# A helical minibinder against a Flexistipes DinB family protein

The binder covered a surface of the Flexistipes DinB family protein made of a largely hydrophobic helical face, the loops flanking it and the end of a strand. It was a 72-residue minibinder that lay across this surface with two helices. All structures and outcomes were computed rather than measured, with each binding verdict resting on how a predicted interface scored.

Target sequence: MKEVLILMAQYNLETDDEMMNIVYQIPDEKFFGEVGVYYKSLHGILNHIILVNLLWMRRITKQFNEFSEVTHKYKGIDFAGLKNIVFTEKVDLKANLLDTDKDLKEICDKMGSNTLIKSLNYKNTKGEERSKVMWHVFMHIFNHATHHRGQISALLDQFNMDNDYSNLIWKV

Starting binder: NDDDDGDSEDSVRVLLRRLLRKLKKQLKKVLKKEKKNKGDSPEGRKRKRRLKRRRLILRGAIAAVEGYMPND

The predicted pose of the binder on its target:
Amino acid sequence: MKEVLILMAQYNLETDDEMMNIVYQIPDEKFFGEVGVYYKSLHGILNHIILVNLLWMRRITKQFNEFSEVTHKYKGIDFAGLKNIVFTEKVDLKANLLDTDKDLKEICDKMGSNTLIKSLNYKNTKGEERSKVMWHVFMHIFNHATHHRGQISALLDQFNMDNDYSNLIWKV
Amino acid sequence: NDDDDGDSEDSVRVLLRRLLRKLKKQLKKVLKKEKKNKGDSPEGRKRKRRLKRRRLILRGAIAAVEGYMPND
Repeated sequence: MKEVLILMAQYNLETDDEMMNIVYQIPDEKFFGEVGVYYKSLHGILNHIILVNLLWMRRITKQFNEFSEVTHKYKGIDFAGLKNIVFTEKVDLKANLLDTDKDLKEICDKMGSNTLIKSLNYKNTKGEERSKVMWHVFMHIFNHATHHRGQISALLDQFNMDNDYSNLIWKV
Repeated sequence: NDDDDGDSEDSVRVLLRRLLRKLKKQLKKVLKKEKKNKGDSPEGRKRKRRLKRRRLILRGAIAAVEGYMPND
């Protein structure tokens, strides 16, 4: 179980790094240009991935002190401070995406076997109480990232930029 | 009484609603500035490009927040 999370965390970090090296080369007019997707643009999709990662890290660090050396910075995120949540420059987007990926990987490396099966308790954005097993939470974070990398890959194809983020099997 | 301890929870819901309100307020300001910017000078064209970039960033950020909230 822990080994699966460690693999997914490493794959997530490496694949996001590869993706951002390509995305970094895209001109601003394509990067911010609105395409026919819900999130408006490549920028919108990337900012959404980072936002989701930040929110889960905040939930995790508020309940689990085991990771506080890594995650304490997520506890006090000022969501009203736009520059902490809305990243406007590619360099900031890359840095924040990879920083959250590295921290997720470090949590998976350090996580005790008992913590994997504990419940994370939180209120969702509808105000409903939720209790989710910790290893399910991490699988959700990685699956969410994989889903959106697929959306970005399709946009990169439309921009005639070679990419492949589908082959976890090549990394094992 | 003047304490509202039952509603002092800094839940993700409260934080995202505040963020969304702030983003929409900033977008409204940018749209106003775009309407006022009629200049064809090099400075006016540069300001127009900067305002367009900021509008696109804010629209993407709003979508990022709104896409999360109903699916949590």

At the start, binder helix 1 ran from target Arg58 and Leu55 to the loop carrying Phe79 and Leu82. Helix 2 stretched from target Phe32 past His48 to Thr125. Each design was made from the incumbent, the best design so far, and compared with it. Changes always refer to binder residues.

## The Phe79 loop and the central helical face

The first design, Asp4Glu/Leu15Gln/Arg50Lys/Ile57Ala, gave a predicted gain. In helix 1, Leu15 had packed against target Arg58 and Phe79, whereas glutamine lay against Phe79 and Ala80 and hydrogen-bonded to the Phe79 backbone. An amide plausibly suited this exposed loop backbone, although no change was tested alone. In helix 2, Ala57 kept target Phe32 but gave up His43 and Thr88, while positions 4 and 50 made no steady contact. This design became the incumbent.

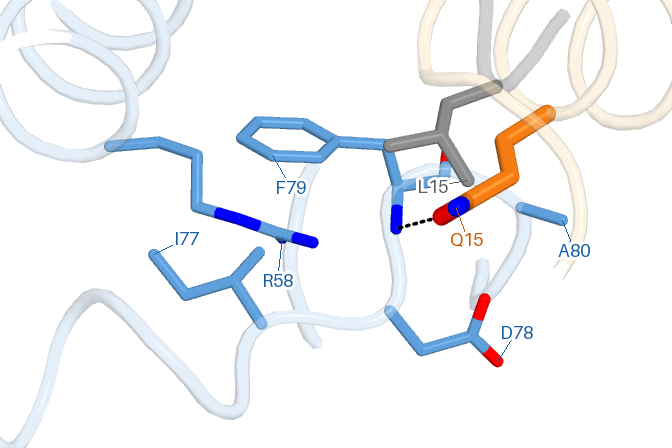
Leu15Gln beside target Arg58, Phe79 and Ala80, with the old side chain gray, the new one orange and target residues blue. Only one of the repeated predictions is pictured each time, with dashes for its possible hydrogen bonds; the text counts only contacts that most of the models share.

Glu4Asp/Asp5Ser/Asn37Phe/Tyr68Val was predicted to be neutral, and the incumbent stayed. Only position 68, in helix 2, had steady target contacts. Tyrosine had covered target Val52, Leu55 and Thr125 and hydrogen-bonded to Arg59, whereas valine reached only Leu51. The contacts did not explain why this cost so little.

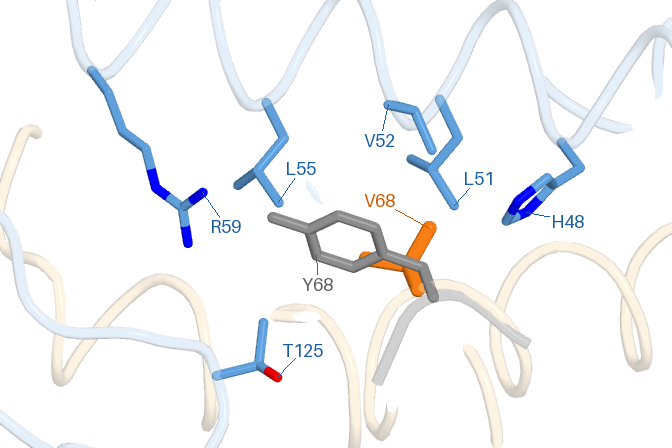
Tyr68Val near target Leu51, Val52, Leu55 and Arg59.

A large predicted loss followed Gln15Ser/Leu19Phe/Arg59Gln, which could not be placed reliably on the target. Serine may have been too short for the bond to the target Phe79 backbone, and phenylalanine too bulky for Leu19's place against Ala80, Leu82 and Ile85. Glutamine also lacked the charge that had paired binder Arg59 with target Glu34.

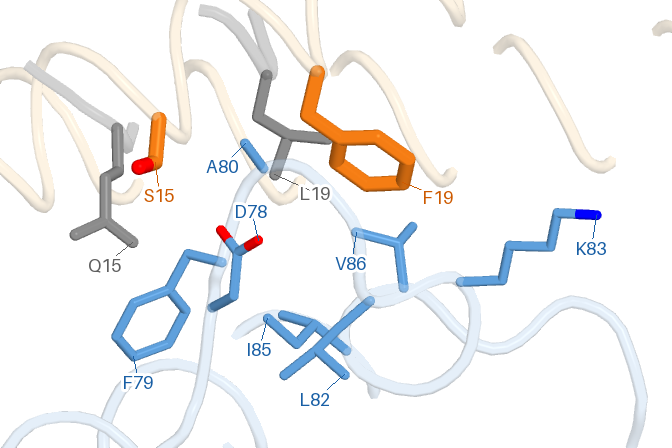
Leu19Phe and Gln15Ser beside target Phe79, Ala80, Leu82 and Ile85.

Arg13Lys/Leu19Phe/Leu23Met, all in helix 1, was predicted to be deleterious. Phe19 traded target Ala80 and Ile85 for Phe79 and Val86, Met23 left Leu82, and Lys13 kept Thr125 but not Lys126. Binder Lys22 also lost its hydrogen bond to the target Ala80 backbone, suggesting that the ring disturbed the fit along this loop.

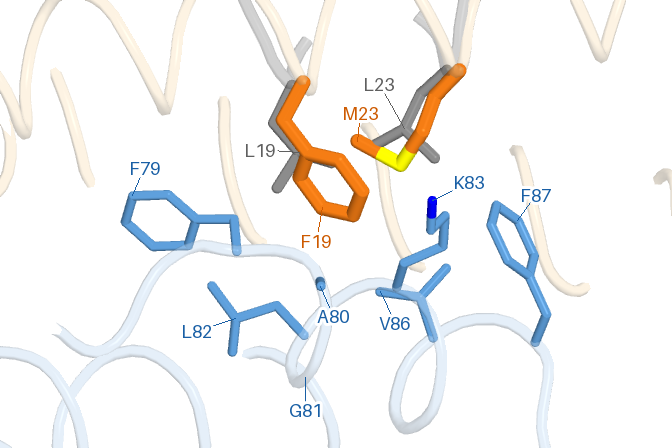
Leu19Phe and Leu23Met near target Phe79, Leu82 and Val86.

## The Thr125 loop and the pocket around Leu51

Gly6Pro/Met69Ile/Pro70Lys was predicted to be beneficial and was carried forward. In the binder's opening loop, Pro6 made a backbone hydrogen bond to target Arg58 that glycine had lacked. Ile69 gave up methionine's backbone bond to target Thr125, but Lys70 formed one to Lys126, which proline had only grazed. Binder Tyr68 also reached target Leu51. Stiffening the loop while freeing the end of helix 2 may have positioned both backbones better.

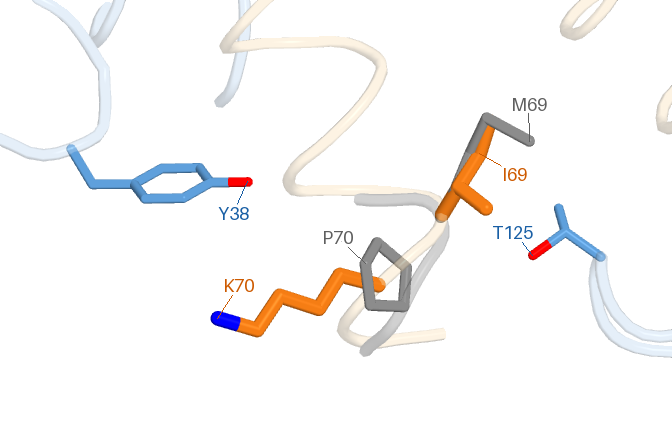
Met69Ile and Pro70Lys with target Tyr38 and Thr125.

For Leu23Lys/Ala63Glu/Tyr68Leu, the result was a predicted loss. Lys23 kept target Val86 but left hydrophobic Leu82, and Glu63 added Lys40 to alanine's contact with Tyr39. Leu68 retained target Leu51, Val52 and Leu55 but lost Thr125 and the hydrogen bond to Arg59. Valine had forfeited those too in a neutral design, so their loss was not a sufficient explanation.

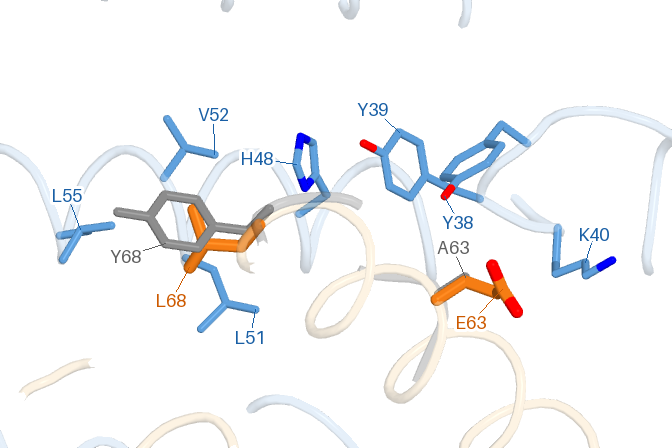
Tyr68Leu and Ala63Glu near target Tyr39, Lys40, Leu51 and Leu55.

Asp7Trp/Gln26Ile/Tyr68Trp was predicted to be strongly deleterious and yielded no dependable complex. Asp7 had made a backbone hydrogen bond to target Lys62, while Gln26 had no steady partner. Tryptophan may have overfilled the space at position 68, though the cause remained unresolved.

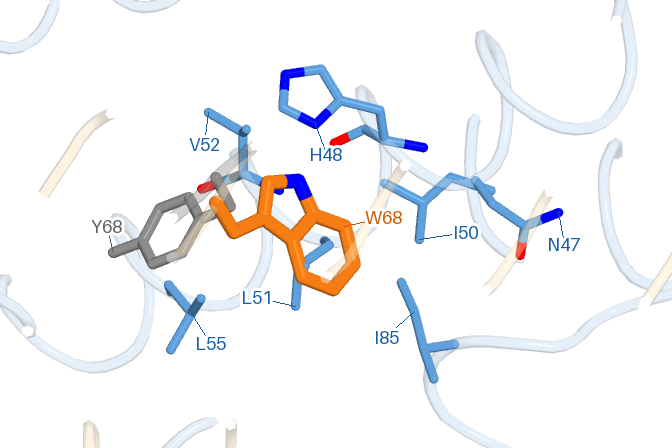
Tyr68Trp, laid onto the earlier design's pose, near target His48, Leu51 and Leu55.

Gln15Leu/Leu16Phe/Val65Phe produced a large predicted loss. Leu15 touched target Asp78 instead of Phe79. Phe16 added target Leu51 to its Leu55 contact, and Phe65 added Leu82 to Leu51, while binder Ala61 lost target Val86. Two rings converging on Leu51 may have crowded the interface despite the added hydrophobic surface.

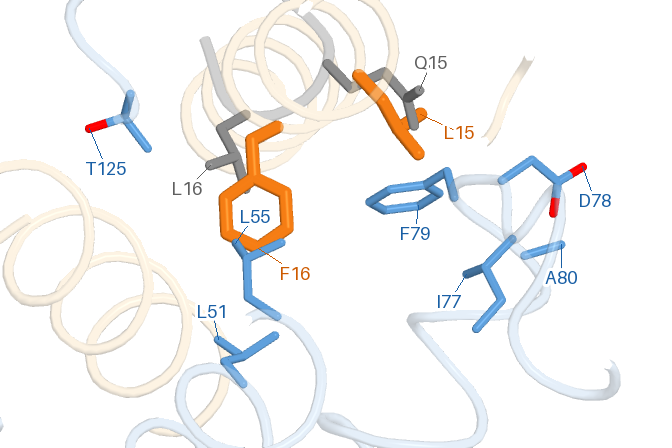
Leu16Phe and Gln15Leu near target Leu51, Leu55, Asp78 and Phe79.

## Helix 1 and its flanking contacts

Glu9Asp/Leu19Ala/Gly60Asp also brought a large predicted loss, with the binder's position left uncertain. Glu9 had lain against target Tyr122 and Lys123 and bonded to the Lys123 backbone, perhaps beyond aspartate's reach. Alanine removed most of the side chain that had met target Ala80 and Leu82. Gly60 had skimmed target His43 and Gly44, where a charged group probably had little room.

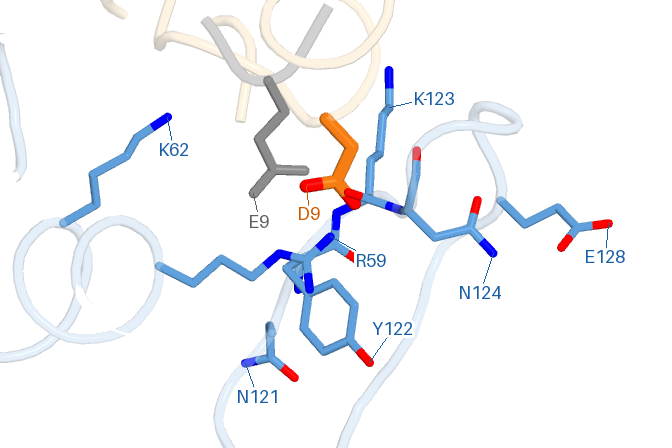
Glu9Asp, laid onto the earlier design's pose, beside target Tyr122 and Lys123.

With Arg13Ala/Arg18Glu/Gln26Arg came a predicted gain and a new incumbent. Ala13 kept target Thr125 and dropped Lys126, possibly relieving repulsion between positive charges. Positions 18 and 26 had lacked steady contacts, but Glu18 now rested on target Ala80 and Arg26 on Leu82. Long polar side chains can pack through their carbon stems while their charges stay in water, which may have suited this edge.

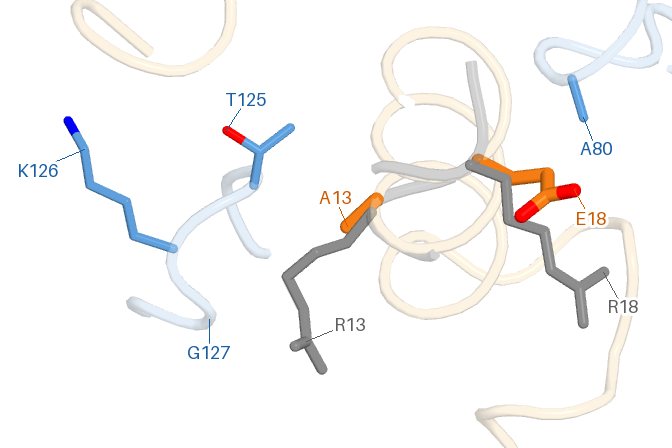
Arg13Ala and Arg18Glu with target Ala80, Thr125 and Lys126.

## Helix 2 from Phe32 to Asn124

Gln15Met/Ala61Tyr/Gly67Ser was predicted to be highly deleterious, and no trustworthy pose emerged. Methionine could not donate glutamine's hydrogen bond to target Phe79. Ala61 had sat against target Val86, and Gly67 had brushed Tyr38, Tyr39 and His48, so larger residues may have held helix 2 away.

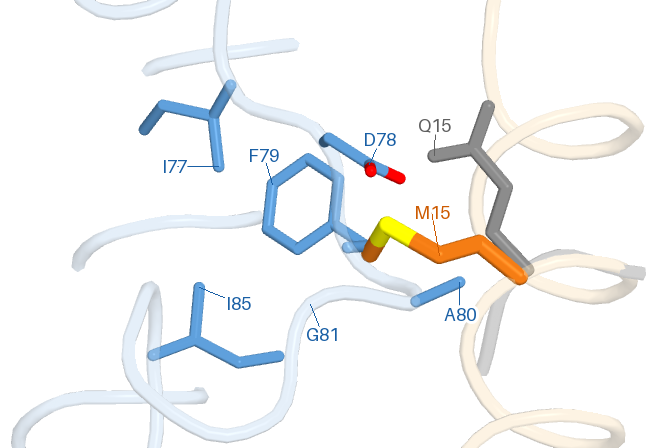
Gln15Met, laid onto the earlier design's pose, beside target Asp78, Phe79 and Ala80.

A large predicted loss, again without a reliable placement, accompanied Arg17Asp/Val65Ser/Glu66Lys. Arg17 had hydrogen-bonded to the target Thr125 backbone, a role ill suited to a short acid. Serine put a polar group where Val65 had met target Leu51, while the charge reversal at 66 affected a residue only grazing Tyr38.

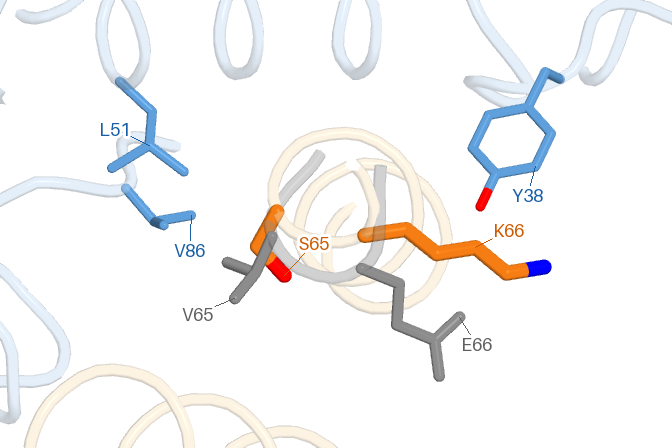
Val65Ser and Glu66Lys, laid onto the earlier design's pose, near target Tyr38, Leu51 and Val86.

Asp10Ser/Arg59Met/Gly67Ala was predicted to be deleterious. Ser10 lost the salt bridge that aspartate had by then formed with target Lys123. Met59 still lay against target Glu34 but could not pair with its charge, and escaping repulsion from Lys40 apparently did not compensate. Ala67 pressed more closely on target Tyr38 and Tyr39.

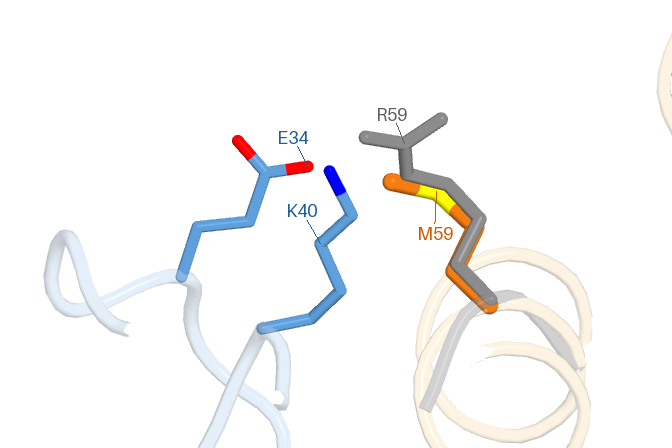
Arg59Met beside target Glu34 and Lys40.

Ala57Pro/Arg59Phe/Gly67Asp resulted in a large predicted loss. Pro57 added target Thr88 to Phe32, Phe59 met Glu34 and Lys40 without a salt bridge, and Asp67 hydrogen-bonded to Tyr39. However, binder Arg53 lost target Phe32 and Glu89, and binder Ala64 lost its backbone bond to target His48. Proline within the helix, or added bulk at 67, may have unseated helix 2.

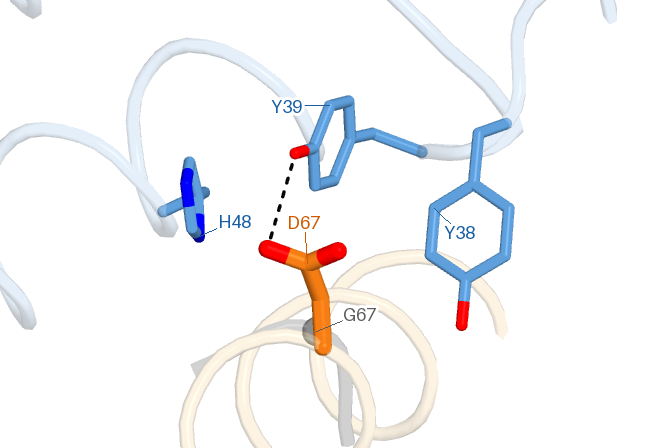
Gly67Asp among target Tyr38, Tyr39 and His48.

Ala13His/Gln15Asn/Ala57Val/Ala64Arg was predicted to be strongly deleterious and gave no credible binding mode. Ala64 had fitted against target Asn47 and His48, where arginine was probably too large. Asn15 shortened the amide that had reached target Phe79, while His13 and Val57 added bulk beside Thr125 and Phe32, respectively.

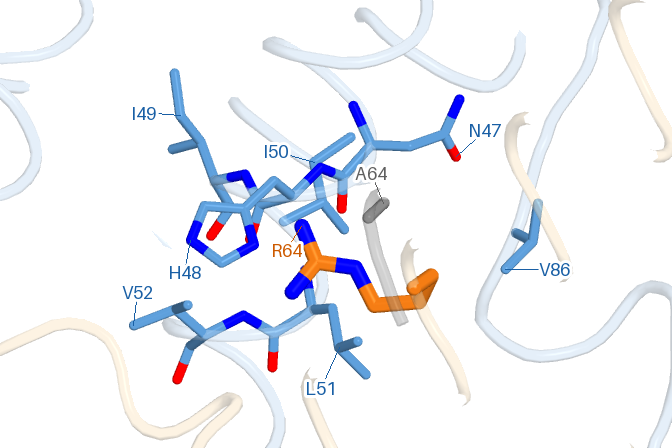
Ala64Arg, laid onto the earlier design's pose, near target Asn47, His48 and Leu51.

Gln15Ile/Ala57Val/Asp72His led to a large predicted loss. The binder shifted, and none of these positions kept a steady contact, leaving target Phe79 and Phe32 without those partners. Terminal Asp72 had made a salt bridge to target Arg59 and hydrogen bonds to Asn124 and Thr125. Losing this acid together with the Gln15 amide may have released both helices.

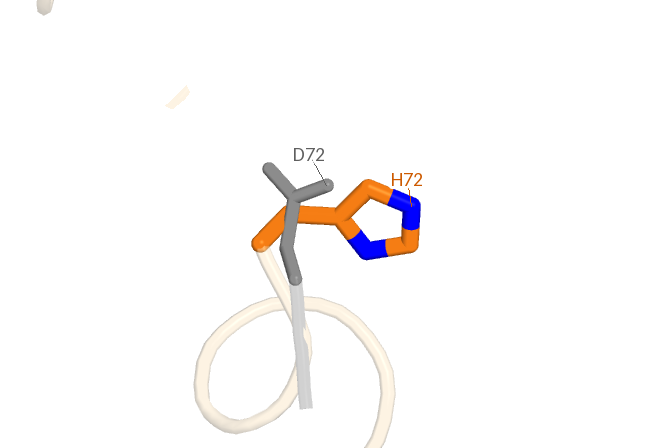
Asp72His, with the old binder laid onto the new pose and no target residue close enough to be drawn.

## What the target surface asks of a binder

The best design, far ahead of the start in predicted binding and with a confidently modelled interface, combined Asp4Glu/Leu15Gln/Arg50Lys/Ile57Ala, Gly6Pro/Met69Ile/Pro70Lys and Arg13Ala/Arg18Glu/Gln26Arg.

Final binder: NDDEDPDSEDSVAVQLRELLRKLKKRLKKVLKKEKKNKGDSPEGRKRKRKLKRRRLALRGAIAAVEGYIKND

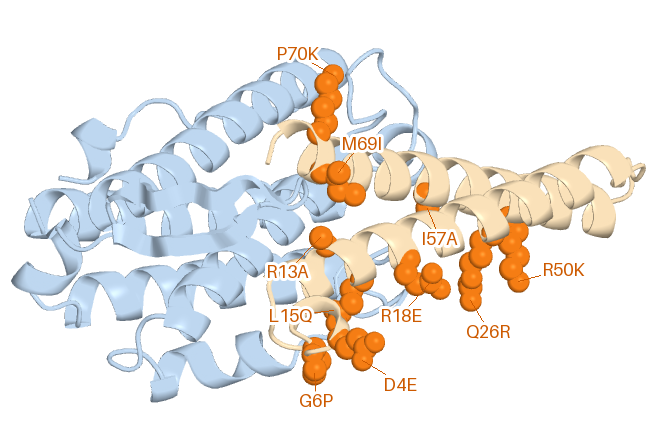
The final complex, with the target pale blue, the binder pale orange and side chains that differ from the start as orange spheres.

Because changes came in groups, preferences at single positions remained inferences. On helix 1, the predictions favored glutamine at 15 for the target Phe79 backbone, leucines at 16, 19 and 23, and long polar residues at 18 and 26 along the same loop. On helix 2, they favored small residues at 57, 60, 61, 63, 64 and 67, with valine at 65 against target Leu51. Tyrosine at 68 covered the hydrophobic face, although valine was tolerated in one design.

Around the rim, the predictions favored complementary charges: binder Asp10 with target Lys123, binder Arg53 with target Asp28 and Glu89, binder Arg59 with target Glu34, and binder Asp72 with target Arg59. They disfavored new aromatic rings at 16, 19, 61 and 65, proline in the middle of helix 2, larger side chains where that helix lay closest to the target, and removal of the rim's salt bridges.